# Side-chain changes in a minibinder against endoribonuclease YbeY

The target was endoribonuclease YbeY from the Terrabacteria group.

Target sequence: MKIEMSFTNQVDEKYSFYEEYYLSLANVIFKHLNLDAYFIFEVDLVDEKTIHQINKEYRNIDRVTDVISFAFEDHLENLKGDDLPRDLGEIFICVDKAKSQAEEYHHSFEREMAFLFTHGLLHLLGYDHMKVEDEKVMFALQDEIIDIMKL

Starting binder sequence: GIVRVRFKTTKGRELAIEEPVAADGNTNSSKFLEKLRRRFEFYAKRLGLTEEDYERLLEAVKAQ

Predicted complex (target, then binder):
């Protein structure tokens, strides 16, 4: 298994350690799902203003949200010919929303940051929470990952 | 949204590239083109793609 995660921290420098943290968490997630492939994806840490602008500009939704993911589909097609990496897409995580949600739910900030990343990455992998049955599977996987991380 | 584009490289391979695009679908904005270029460079490093391949990608984007 090989992972190339592009990480951009657009907020306070103190969050730059999340590059190594999220790479480790991605390895846990892919191993838990028994996925053995070459994955690439992007992760950005952003503030409320930035994620609001992305949500409005890219999805035509005029509100702040905690995570935005753009799930790509070409990773299935590219694998057929060339041993190309699976380009899963992009995740944007709002650090300000993670802070407020951790306080609201009485969880550690670390737990909330891990949860939002896990949610985003599962979405890139094709898990969908629009149907009740699919939501239960995704939610159970998120809980299992959080338990593995002892959060 | 996501623009999903297929094009044939100069070496004869078919490649699919995806890039998020603003809700208005504008693939001519400098922001979209800068991001598309960065994603292309990621594939180019792996596959030995050239500037001619980038021109083919742009042509395919415009044909959509």
């Amino acid at each position: 298994m090989k992972i190339e995660m592009s990480f951009t921290n657009q907020v306070d420098e103190k969050y730059s350690f999340y590059e190594e943290y999220y790479l480790s968490l991605a390895n846990v997630i892919f191993k838990h799902l028994n996925l053995d492939a070459y994955f690439i994806f992007e992760v950005d840490l952003v503030d409320e203003k930035t994620i609001h602008q992305i949500n409005k500009e890219y999805r035509n939704i005029d509100r702040v949200t905690d995570v935005i993911s753009f799930a790509f589909e070409d990773h299935l097609e590219n694998l057929k010919g060339d041993d190309l990496p699976r380009d899963l897409g992009e995740i944007f995580i709002c650090v300000d929303k993670a802070k407020s949600q951790a306080e609201e739910y009485h969880h550690s900030f670390e737990r909330e940051m891990a949860f939002l990343f896990t949610h985003g990455l599962l979405h890139l992998l094709g898990y969908d929470h629009m149907k009740v049955e699919d939501e239960k599977v995704m939610f159970a996987l998120q809980d299992e990952i959080i338990d593995i991380m002892k959060l | 949204g996501i623009v999903r584009v297929r094009f044939k490289t100069t070496k004869g391979r078919e490649l699919a590239i995806e890039e998020p695009v603003a809700a208005d679908g504008n693939t001519n904005s400098s922001k979209f083109l800068e991001k598309l270029r960065r994603r292309f460079e990621f594939y180019a490093k792996r596959l030995g793609l050239t500037e001619e391949d980038y021109e083919r990608l742009l042509e395919a984007v415009k044909a959509q």

Every structure and binding outcome here was computed, and none was measured.

## 1. E18D+K31S

Binder E18, on the second strand, lay against target F72, E73 and D74, hydrogen-bonding to the backbone of the latter two. K31, on the binder's first helix, formed a salt bridge with target E57. Placed in the starting design, the first template, E18D+K31S shifted predicted binding unfavorably and was dropped.

D18 kept the backbone bonds but still held a negative charge near target D74, while S31 made no lasting contact. The lost salt bridge was a plausible cost, although neither change was tested alone.

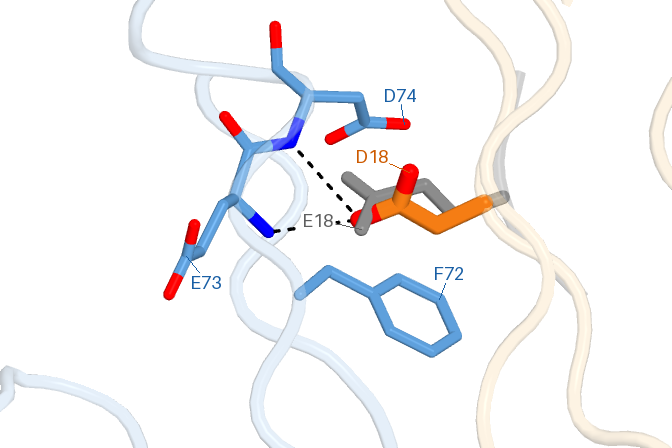
E18D beside target F72, E73 and D74, with the old side chain gray, the new one orange and target residues blue. Dashes in these pictures mark polar contacts in a single prediction; the text follows the consensus of the predictions, so the two can differ.

## 2. P20S

Binder P20, on the second strand, nestled among target Y58, F70, F72 and E90. P20S rendered the binder far less sticky in the prediction and was discarded. The variant could not be placed reliably on the target. A small polar serine was probably a poor substitute for proline's nonpolar ring in this aromatic patch.

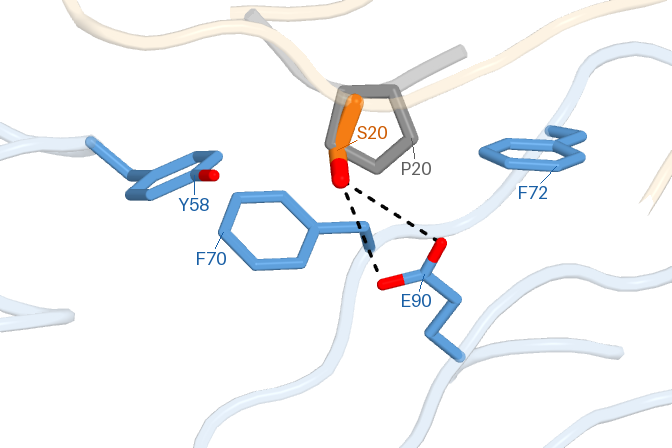
P20S with target Y58, F70, F72 and E90.

## 3. R39L

From the binder's first helix, R39 formed salt bridges with target E42, D87 and E90 and leaned on F72. The computed consequence of R39L was a large loss in binding, so arginine stayed. No dependable binding mode emerged, presumably because leucine left that cluster of acids without a countercharge.

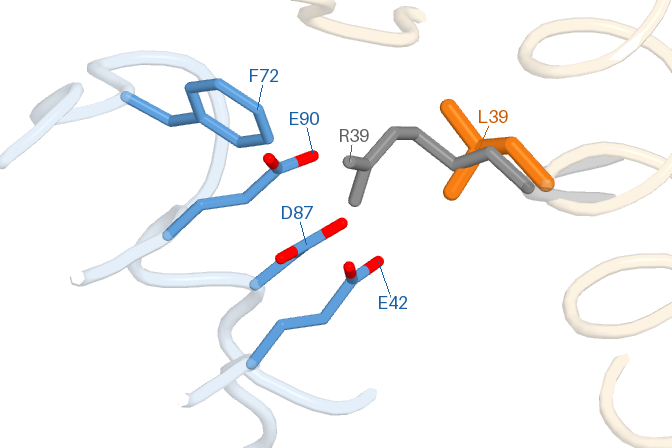
R39L, overlaid on the template's pose, with target E42, F72, D87 and E90.

## 4. E18Q+R38K

Binder E18 held the backbone of target E73 and D74 while sitting near D74's like charge; R38, on the binder's first helix, had no consistent partner. This variant was predicted to be the stronger binder and became the template.

Q18 touched only target F72, and binder R4 gained hydrogen bonds to the backbone of target A71 and F72. Relief of charge repulsion may have helped, though a contribution from K38 could not be excluded.

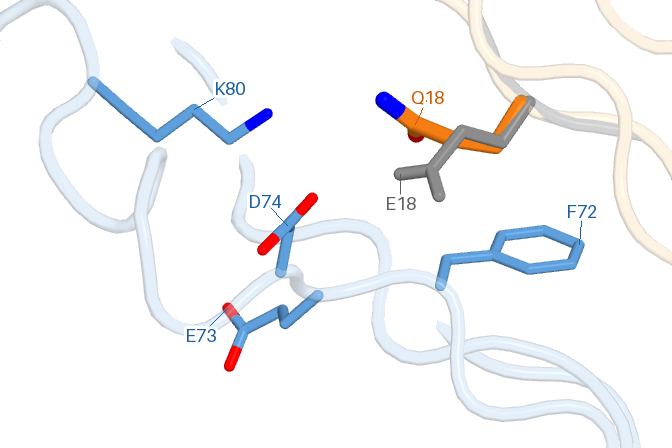
E18Q with target F72, E73, D74 and K80.

## 5. A22P+A23V+K31M

In the binder's loop, A22 grazed target E57 and Y58, and A23 shared a backbone hydrogen bond with E57, also the salt-bridge partner of binder K31. Together the changes moved modelled binding favorably and were carried forward.

The binder shifted on the target. P22 met target Y58, V23 kept the backbone bond while contacting Y58, R59 and N60, and M31 settled against Q53, I54 and Y58. Nonpolar packing around that tyrosine probably outweighed the lost salt bridge.

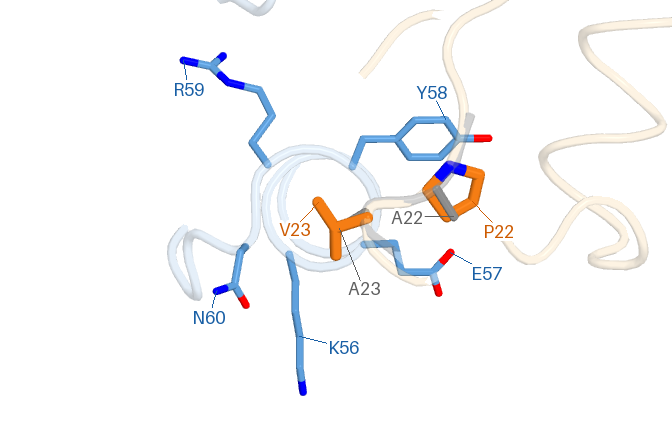
A22P+A23V with target K56, E57, Y58, R59 and N60.

## 6. F42L

Binder F42, on the first helix, rested on target strand residues E4, S6 and I40. F42L made the binder stickier by prediction and joined the template. Leucine touched the same residues, so its contacts did not explain the gain. The smaller side chain may have let the helix seat better, as binder K35 now packed against target E90.

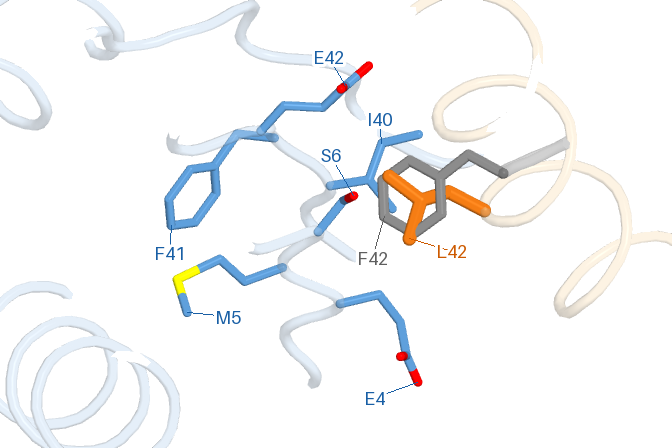
F42L with target E4, M5, S6, I40, F41 and E42.

## 7. Y43N

Next along that helix, binder Y43 lay against target I40, P85 and D87 and hydrogen-bonded to D87. Y43N brought a large predicted loss in complex formation and was rejected. N43 found no stable partner. It was probably too short to replace either the ring's packing or the hydroxyl's bond.

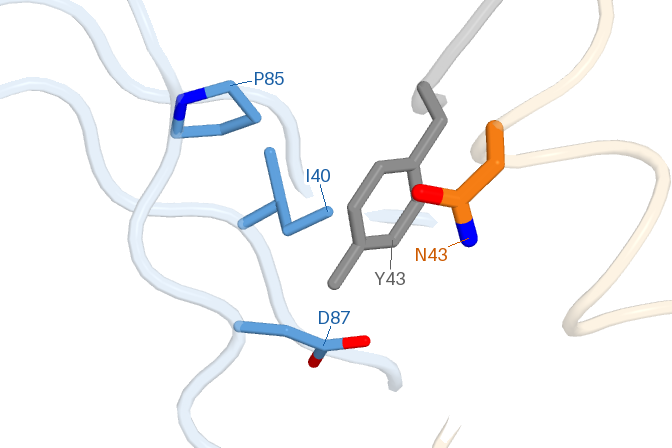
Y43N with target I40, P85 and D87.

## 8. R39E+L42F+K45R+R46F

On the binder's first helix, R39 bridged target E42, D87 and E90; L42 touched E4, S6 and I40; K45 paired with E4; and R46 contacted Y38 and D83. This variant was modelled as much the weaker binder, and the template stood.

E39 faced the like charges of target E42 and D87. R45 kept the E4 bridge, F42 touched target S6, I40 and E42, and F46 met Y38, I40 and P85. Given R39L, the charge reversal was the likeliest culprit, though undoing F42L may have added to the damage.

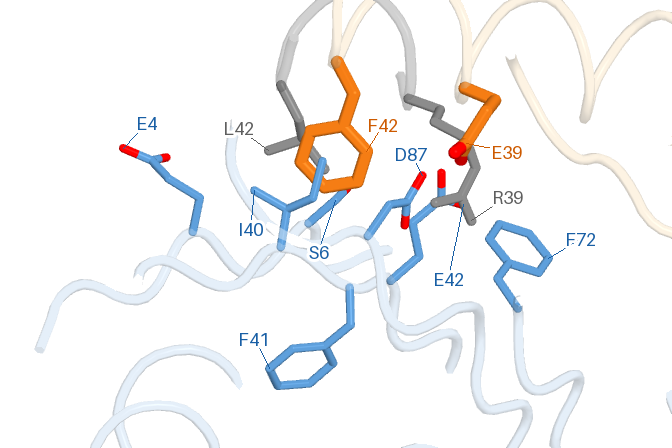
R39E+L42F with target E4, S6, I40, E42, F72 and D87.

## 9. R46V

Binder R46 stretched along target Y38 and D83, hydrogen-bonding to the D83 backbone. Placed in the template, R46V shifted computed binding favorably and was kept. Valine sat against target Y38 and P85, and binder M31 picked up target F92. A compact nonpolar group apparently suited the tyrosine and proline rings better than a long, flexible, charged one.

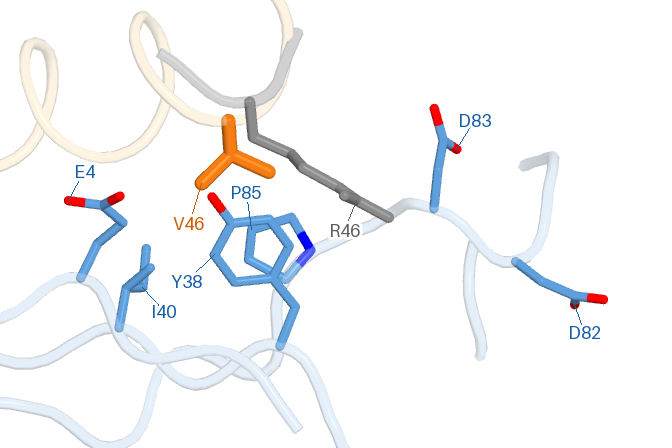
R46V with target E4, Y38, I40, D82, D83 and P85.

## 10. Q18R+E19Q+K35M+K45R

On the binder's second strand, Q18 contacted target F72, and E19 sat near target acids E42 and E90. On its first helix, K35 bridged target E42, D44 and E90, and K45 bridged E4. The changes left the binder no more or less sticky in the model and were not adopted.

R18 added a salt bridge to target D74, Q19 shed the repulsion, M35 lay against target Y58 and F92, and R45 retained E4. Gains and losses may have cancelled.

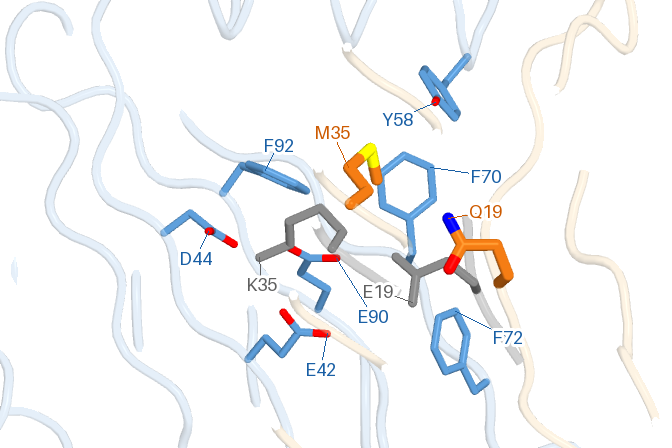
E19Q+K35M with target E42, D44, Y58, F70, F72, E90 and F92.

## 11. L15F+A16V+F32M

Binder L15 and A16, on the second strand, and F32, on the first helix, only brushed target L84, L79 and Y58, respectively. The predicted consequence was a large loss of binding, and the template was retained.

F15 and V16 now pressed against those leucines, and M32 made a backbone hydrogen bond with target Y58. Binder G1 lost its bond to that tyrosine, and M31 left target F92. These contacts hardly explained so large a drop; strain within the binder was one possibility.

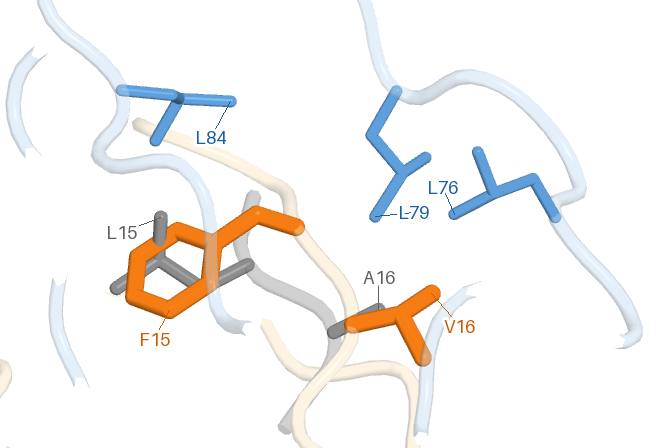
L15F+A16V with target L76, L79 and L84.

## 12. V3M+E19Q+K35M+K45R

Binder V3, on the first strand, had no persistent target contact. E19 still sat near target E42 and E90, K35 bridged those acids and D44, and K45 paired with target E4. This variant came out as the stronger predicted binder and became the template.

M3 also stayed off the target, Q19 skimmed target F72, M35 covered Y58 and F92, and R45 held E4. Variant 10 shared all but one of these changes, so either Q18R had masked their benefit or V3M helped indirectly, perhaps both.

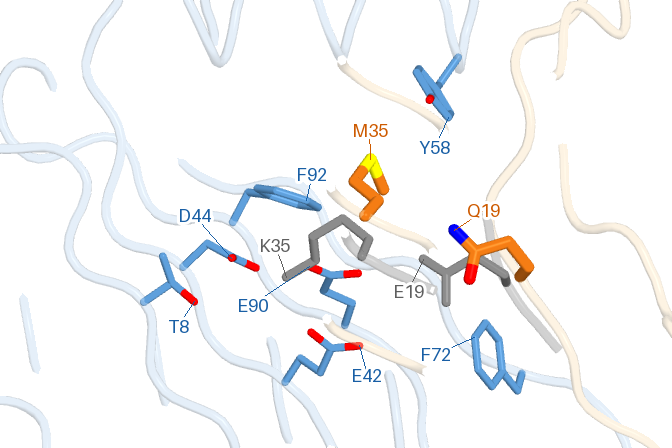
E19Q+K35M with target T8, E42, D44, Y58, F72, E90 and F92.

## 13. R13K

Binder R13, on the second strand, made only glancing contact with target L84. R13K left expected binding about where it was and was not kept. Lysine packed against L84, but this peripheral contact seemed to count for little.

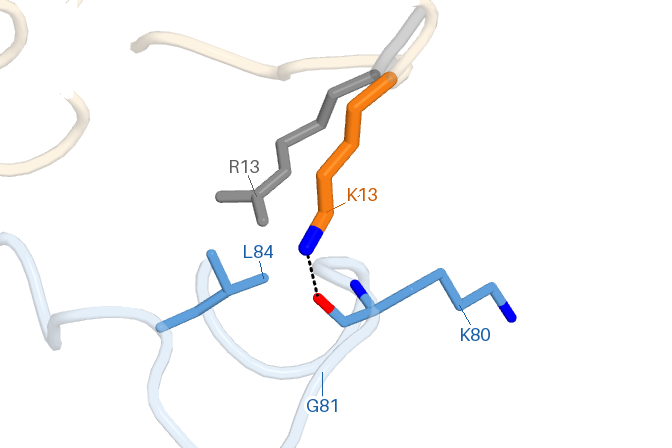
R13K with target K80, G81 and L84.

## 14. V23A

Binder V23 bonded to the backbone of target E57 and touched Y58, R59 and N60. With V23A the binder was predicted to be about as sticky as before, and valine stayed. Alanine kept only the backbone bond. Valine's extra packing therefore looked dispensable, hinting that A22P or K31M had mattered more in variant 5.

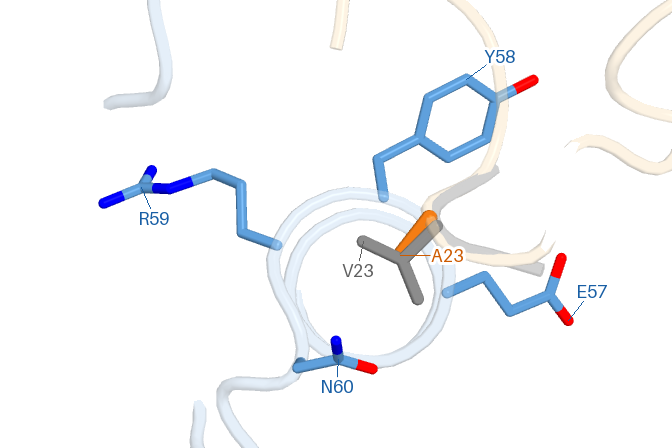
V23A with target E57, Y58, R59 and N60.

## 15. I2M+V23D+M31N

Binder I2, on the first strand, touched target F72; V23 lay along target E57 to N60; and M31 covered Q53, I54 and Y58. The modelled consequence for complex formation was a loss, so the changes were dropped.

M2 retained target F72, D23 kept only the backbone bond, and N31 traded its packing for a hydrogen bond to target E57. Since alanine had been tolerated at binder position 23, the likelier costs were losing M31's packing or putting an acid beside E57.

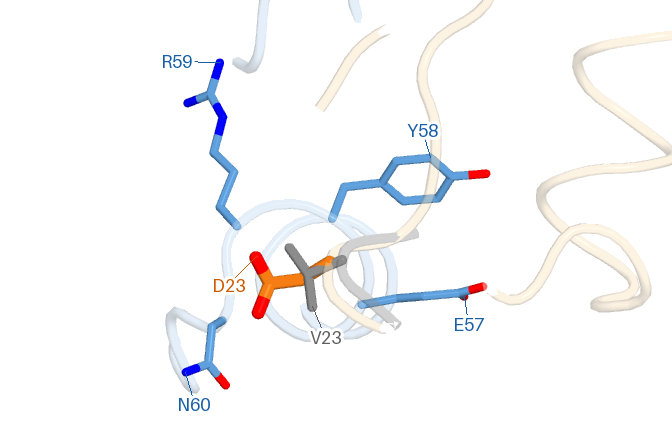
V23D with target E57, Y58, R59 and N60.

## 16. P20L+R39Q+L42I

Binder P20 sat among target Y58, F70 and F72; R39 bridged E42, D87 and E90; and L42 spanned E4, S6 and I40 to E42. This variant was computed to be far weaker than the template and was set aside.

L20 additionally reached target E90 and F92, I42 lost E4 and F41, and Q39 managed only a hydrogen bond to D87. Losing arginine's salt bridges probably dominated, consistent with the other replacements there, though the companion changes may also have hurt.

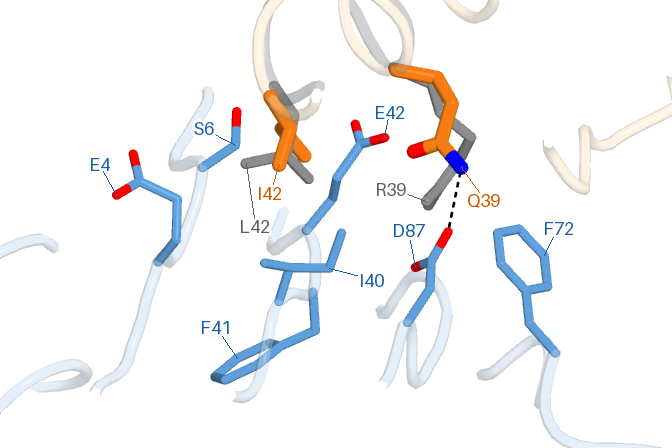
R39Q+L42I with target E4, S6, I40, F41, E42, F72 and D87.

## What the target wanted from a binder

The best design was variant 12, predicted to bind far better than the start through a confidently modelled interface. It carried V3M+E18Q+E19Q+A22P+A23V+K31M+K35M+R38K+F42L+K45R+R46V.

Final binder sequence: GIMRVRFKTTKGRELAIQQPVPVDGNTNSSMFLEMLRKRFELYARVLGLTEEDYERLLEAVKAQ

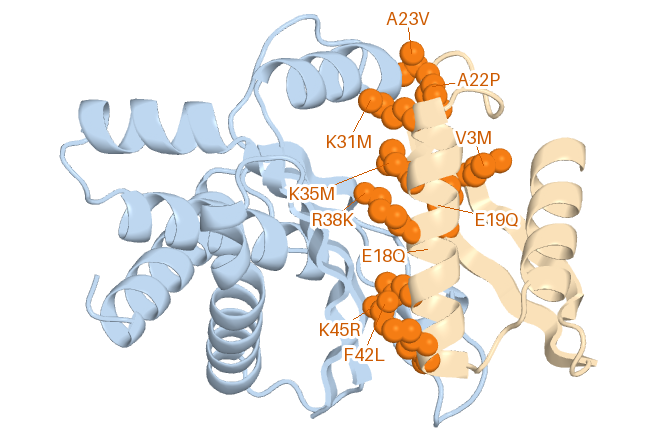
The final complex, with the target pale blue, the binder pale orange and side chains that differ from the start as orange spheres.

The predictions favored three binder anchors: proline at 20 against target Y58, F70 and F72; arginine at 39 against target E42, D87 and E90; and tyrosine at 43 against target I40 and D87. Single changes also supported modest aliphatic side chains on the helix, with leucine at 42 on the target's strands and valine at 46 beside target Y38 and P85.

On the less direct evidence of combined changes, they favored neutral glutamines at binder positions 18 and 19, near target acids, and nonpolar P22, M31 and M35 around target Y58. The binder tolerated lysine at 13 and alanine at 23.

The predictions argued against removing or reversing the charge at binder position 39, against small polar residues at 20 or 43 and probably 31, and against assuming that added packing alone would improve a design.